# Minibinder substitutions against an Exiguobacterium Nudix hydrolase domain-containing protein

Target sequence: MYPLYRIIVAIIRKGDQLLIVHNQSGQEKRWSLPGGQIESGETLEQALRREVEEETGLTVTSSSFAFLTENFMPTYQAHSLVTYFDCEVSGVLDSNDPDEEIIETKWINQTDLAEYITSEDVRLPLSAYLEEQHKGYYMFEEMKW

Starting binder: SSFLALLAKGRSFAFLIMLFAEADKMIKELKKKKGGDDEEVEEEVEELKEEAIAALKEFAERR

The two are predicted to dock like this:
Amino acid sequence: MYPLYRIIVAIIRKGDQLLIVHNQSGQEKRWSLPGGQIESGETLEQALRREVEEETGLTVTSSSFAFLTENFMPTYQAHSLVTYFDCEVSGVLDSNDPDEEIIETKWINQTDLAEYITSEDVRLPLSAYLEEQHKGYYMFEEMKW
Amino acid sequence: SSFLALLAKGRSFAFLIMLFAEADKMIKELKKKKGGDDEEVEEEVEELKEEAIAALKEFAERR
């Protein structure tokens, strides 16, 4: 049986822009949406609020379900449930980041999504939601990055 | 590799993505270098898979 990873992800928009983050130093940048693992004892909303604050400095003022993906990676014996929430936020981005292994944040136009979010298994459900408000459940038997 | 273990210490979605992407890249480069059928290369590929799996288990077991 594969260990189950329970992950929340925040969709944060400002007009036509989407907030993305990057957690790497010294290597090719891999951008993703803000988010992370649910910790023991947390509700999804608690984890969402914590991850957004940690990674962006912003406060989630309301959230609603967008879509959920279930992902298998047999090569690594991994199984994940990734729940995406559409978030309204307040506050100011914490953009002062002098340290090498630092989360960098960026507003991108939604039309540039494919340039930054390269995994189809993340990008295609996200695009369906952003373009048509398509909510739902997606399952990928062999997720690729 | 110690790099895979360092990636797994993160809790964010971005670190999880990087862990899978980096492991896939390392395996692909090992297979390309030796044609993929060399016994030594296959052993190295299996060791990398085991390291990634161990890193993921530690990632999953964080409090």

All structures and outcomes here are computed: a prediction, not an assay, settles each comparison.

## The binder's first loop and central helix

Binder R11 forms a salt bridge with target E39 and a backbone hydrogen bond with Q37, S12 hydrogen-bonds to target N23, and M18 rests on target Q24 and R30. What is the expected outcome of R11H+S12H+M18Y?

Binding is predicted to diminish. The variant has no reliable modelled placement, though a mostly neutral histidine would plausibly weaken the salt bridge.

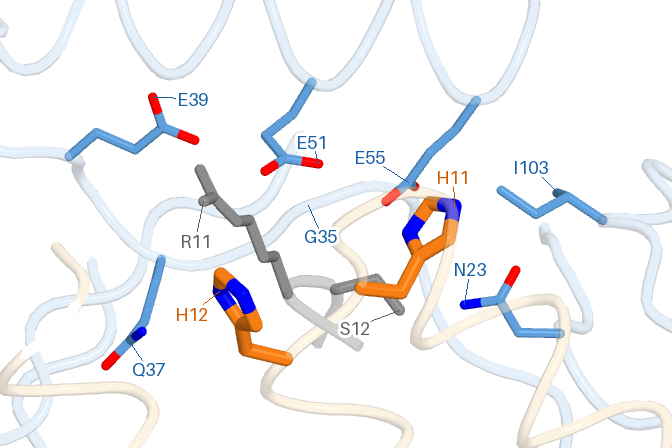
R11H and S12H are overlaid on the earlier pose near target N23, Q37 and E39, with old side chains gray, new ones orange and target residues blue. Here and below, any dashes link polar atoms that lie close in one sampled model; the text follows the consensus of the predictions, so the two can differ.

Binder S12 and A14 contact target N23, D24 hydrogen-bonds to target Y76, and A60 meets target Y5. Does predicted binding go down with S12E+A14N+D24E+A60G?

Yes, it is predicted to drop. The new contacts are uncertain, but larger side chains might crowd target N23.

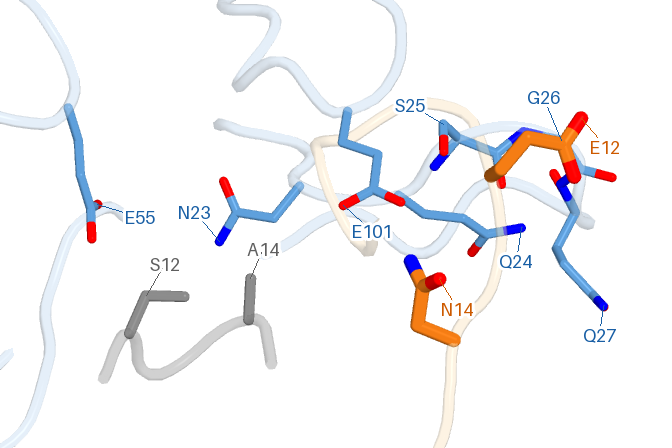
A14N and S12E are overlaid on the earlier pose near target N23, S25 and E101.

Binder M18 and A21 lie against target R30, while I27 and I53 touch target Y76. How does M18W+A21D+I27V+I53P compare with the running best?

It is expected to underperform. No dependable pose emerges, and proline may disrupt the binder's third helix.

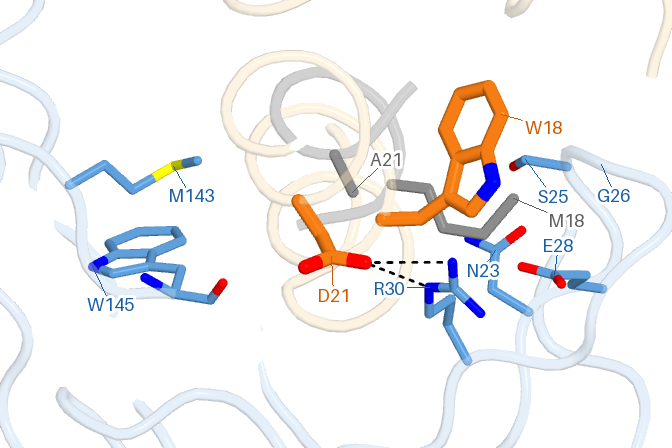
M18W and A21D appear near target E28, R30 and W145.

Binder I17 contacts target R30 and W145, D24 and A52 meet target Y76, and A60 touches target Y5. Is I17L+D24P+A52V+A60G an improvement?

No, a predicted regression, so the starting design remains the running best. The placement is unresolved, but proline and glycine could both destabilize their helices.

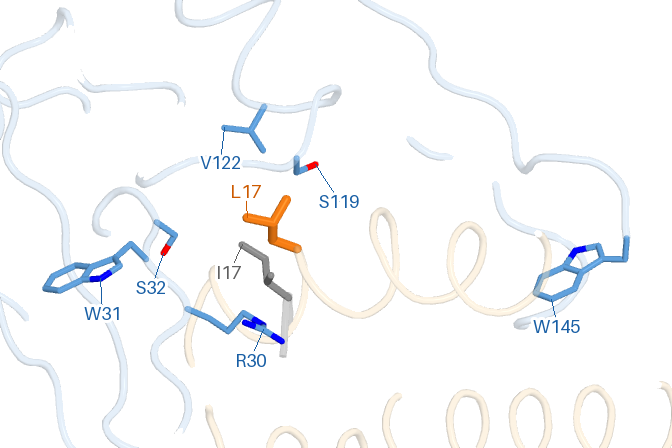
I17L is shown with target R30, S32 and W145.

In the binder's central helix, L16 touches target I7, and I17 touches target R30 and W145. Binder E61 has no steady partner. Is L16F+I17Q+E61A better, worse or a tie?

Far better in the prediction, and it becomes the running best. Binder F16 reaches target Y5, I7, S80 and W145. Binder Q17 keeps the old packing and adds hydrogen bonds to target R30 and S32, while binder A61 stays unengaged. Broader aromatic packing and well-placed polar groups probably help, but their contributions cannot be separated.

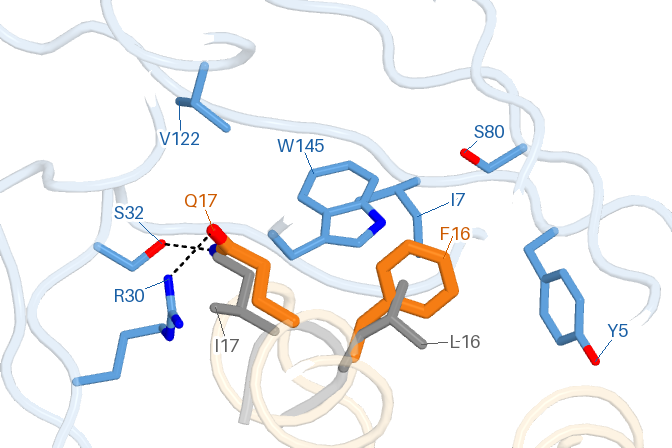
I17Q and L16F sit among target Y5, I7, R30, S32 and W145.

Binder Q17 bonds to target R30 and S32, and F20 nestles among target M73, Y76, A78 and W145. Binder L56 and F59 both touch target Y5. What should be expected of Q17W+F20Y+L56W+F59N?

A large loss of predicted binding. No trustworthy pose is available, but tryptophan may forfeit the glutamine's hydrogen bonds, and three enlarged side chains could overfill the interface.

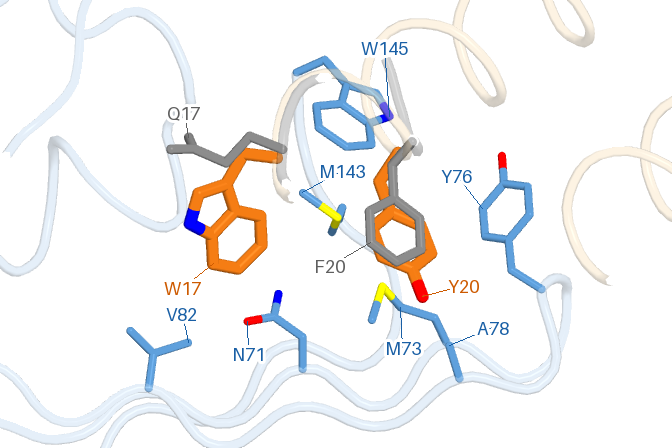
Q17W and F20Y appear beside target M73, Y76, A78 and W145.

Binder A14 rests against target N23, and R62 grazes target Q37. Is A14S+R62L expected to lower binding?

Yes, predicted binding falls. Binder S14 gains a hydrogen bond to target N23, and L62 finds no lasting contact. These contacts do not explain the decline, although a new hydrogen bond need not repay the cost of stripping water from a hydroxyl.

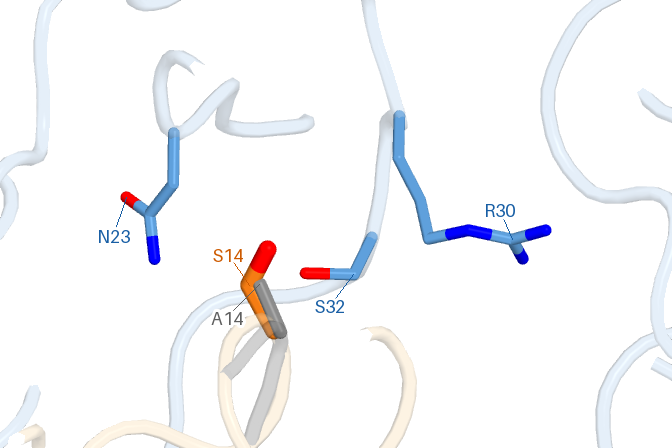
A14S is drawn with target N23, R30 and S32.

## The flanking helices and the target's N23 to E28 stretch

Binder F3, in the first helix, contacts target S25 and E28. Binder F59, in the third, contacts target Y5 and Q37. How does F3M+F59W fare against the running best?

It is predicted to come out ahead, and both substitutions carry forward. Binder M3 keeps target E28, while W59 adds target I7 to its packing partners. The larger ring may cover this hydrophobic patch more fully, though neither substitution is tested alone.

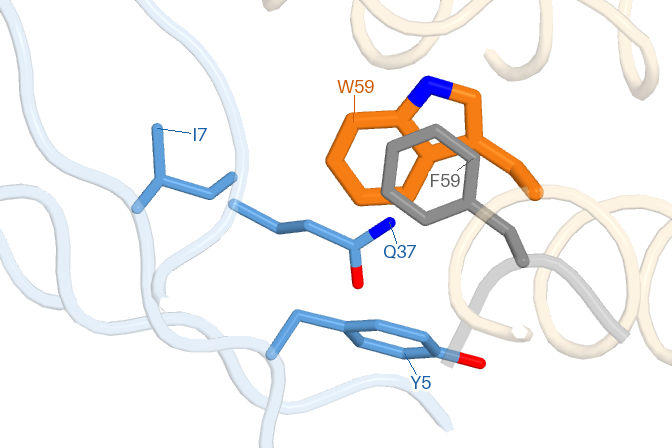
F59W is shown beside target Y5, I7 and Q37.

In the first helix, binder L7 leans on target E28, and K9 brushes target E101. Does L7Y+K9N improve modelled binding?

No, a large regression is predicted. Binder Y7 has no steady contact, and N9 remains marginal. The pose shifts, separating binder M3 from target E28 and breaking a salt bridge between binder R11 and target E54. Leucine may help seat this helix in a way tyrosine cannot.

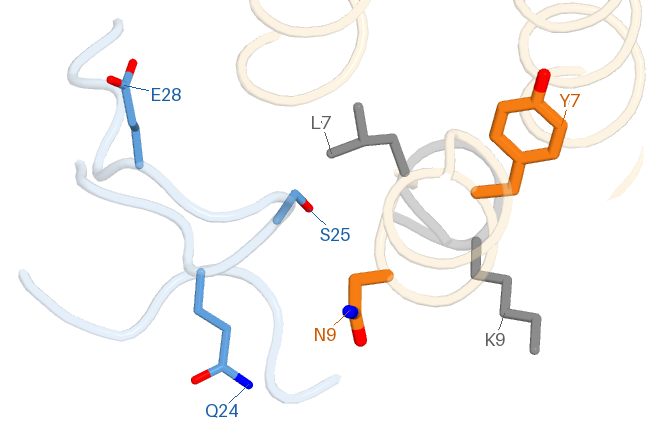
L7Y and K9N appear with target Q24, S25 and E28.

Binder S2 has no regular partner, while L6 touches target S25. Does S2E+L6K rate as better, worse or a tie?

A predicted tie, so the running best stays. Binder E2 remains free and K6 only skims target S25, suggesting that these positions contribute little.

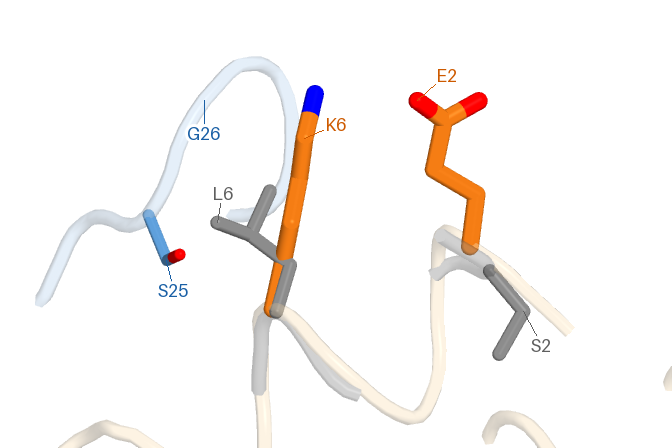
L6K and S2E are drawn with target S25 and G26.

Binder A14 fits against target N23 and R30, while D24 both packs against and hydrogen-bonds to target Y76. What is the likely result of A14E+D24S?

Binding is predicted to be much weaker. Binder E14 hydrogen-bonds to target H22 and N23, and S24 keeps the bonds to target Y76 but loses the packing. Binder M3 and L7 also leave target E28. Fitting a charged glutamate into an alanine's space may cost more than its bonds return.

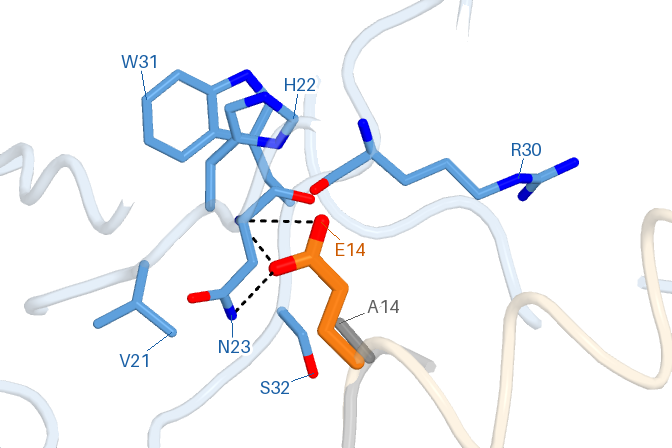
A14E appears among target H22, N23, R30 and S32.

Binder L30 lacks a steady contact, and K57 lightly touches target P3 and Y5. Does computed binding fall with L30V+K57R?

No, it is predicted to hold about steady, and the variant is not kept. Binder V30 stays unengaged and R57 adds only a glancing contact with target Q77, probably too peripheral to matter.

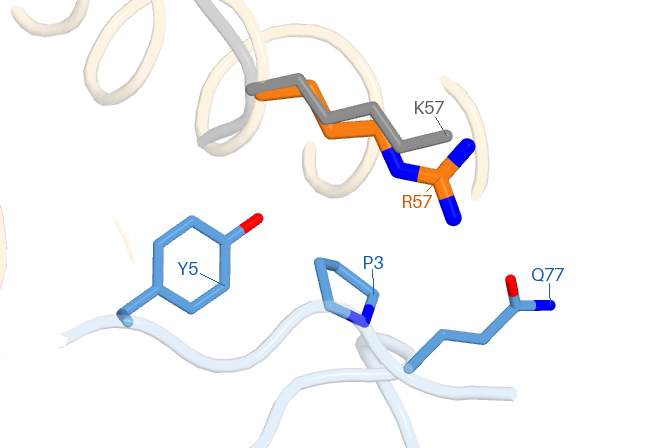
K57R is shown near target P3, Y5 and Q77.

## The target's strand pocket and its rim

Binder F13 sits among target I7, V9, G35, V82, V122 and W145, and F15 lies on target N23, Q24, S25 and E101. Binder K57 grazes target P3 and Y5, while A60 contacts target Y5 and Q37. How does F13Y+F15S+K57R+A60G measure up to the running best?

The variant is predicted to outperform it, and all four substitutions are kept. Binder Y13 preserves the packing and adds a hydrogen bond to target Y84. Binder R57 engages target P3 and Y5, while binder S15 and G60 retain only faint contacts. A hydroxyl finding a partner in a largely hydrophobic pocket is a plausible reason, but no variant isolates it.

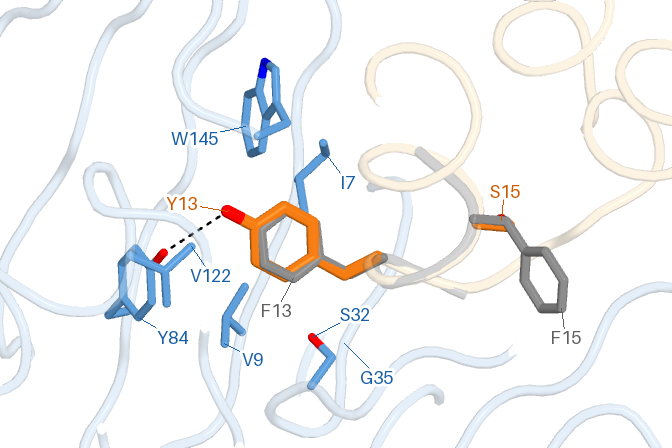
F13Y and F15S appear with target I7, V9, G35 and Y84.

Binder L7 now rests on target S25, A23 meets target Y76, and G60 skims target Y5 and Q37. Does L7N+A23V+G60S represent an improvement?

No, the prediction is a steep regression. Binder N7 and S60 gain hydrogen bonds to target S25 and Q37 respectively, and V23 still meets target Y76. However, binder Q17 loses its bond to target R30, and D24 loses its packing and backbone hydrogen bond with target Y76. The new side chains may nudge the central helix out of position.

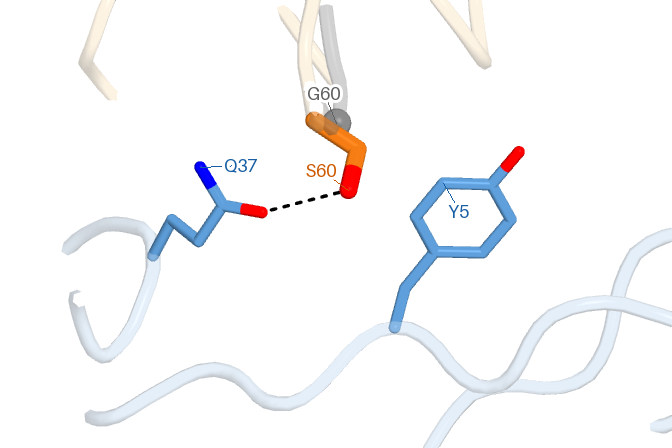
G60S is drawn beside target Y5 and Q37.

Binder Y13 fills the pocket by target Y84, while F16 and W59 share target Y5 and I7. Is Y13T+F16W+W59M better, worse or level?

Far worse, by prediction, with no reliable placement. Threonine probably leaves the pocket underfilled, and the other substitutions may disturb the neighbouring aromatic packing.

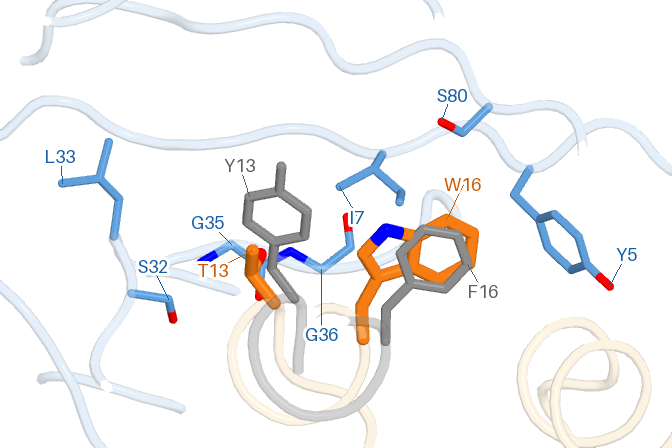
Y13T and F16W appear among target Y5, I7, G35 and S80.

In the binder's loops, G10 brushes target E101, and R62 grazes target Q37 and E39. What outcome is expected from G10K+R62G?

Predicted binding improves, and both substitutions are kept. Binder K10 lies against target E101, G62 just reaches target Q37, and R11 regains a backbone hydrogen bond with target Q37. Lysine may suit this acidic rim, although glycine's flexibility could also contribute.

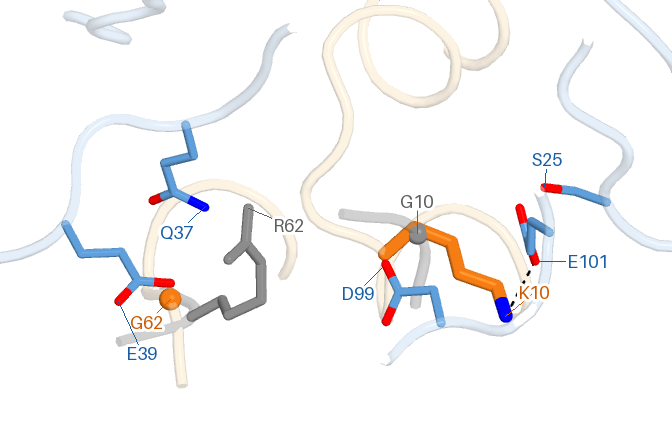
G10K and R62G are shown with target Q37, E39, D99 and E101.

## The whole interface

The overall best carries F3M+G10K+F13Y+F15S+L16F+I17Q+K57R+F59W+A60G+E61A+R62G and is predicted to bind far better than the start.

Final binder: SSMLALLAKKRSYASFQMLFAEADKMIKELKKKKGGDDEEVEEEVEELKEEAIAALREWGAGR

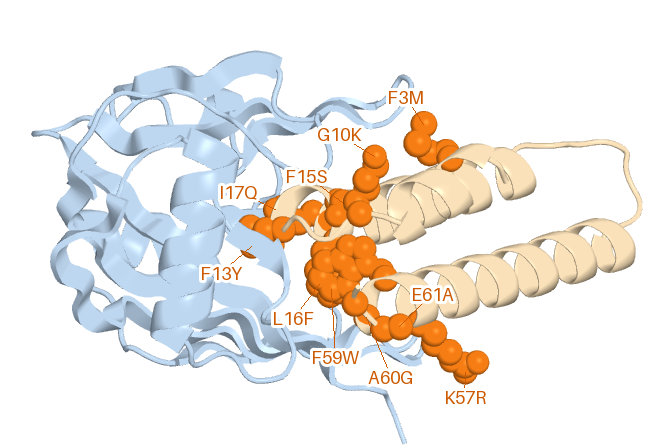
The final complex shows the target in pale blue and the binder in pale orange, with side chains that differ from the start as orange spheres.

The predictions favor an aromatic core on the binder: tyrosine at 13 to fill the pocket and reach target Y84, phenylalanine at 16 and tryptophan at 59 over target Y5 and I7, and phenylalanine at 20 against target M73, Y76 and W145. Around that core they favor matched polar groups, with binder Q17 facing target R30 and S32, binder D24 on target Y76, and binder K10 and R11 beside target E101 and E39. Because substitutions come in groups, these individual roles remain inferences.

The predictions also favor keeping a small alanine at binder position 14 and leucine at 7. They argue against prolines in the helices, wholesale resizing of the aromatic core, and extra hydrogen bonds that come at the expense of the central helix's existing contacts.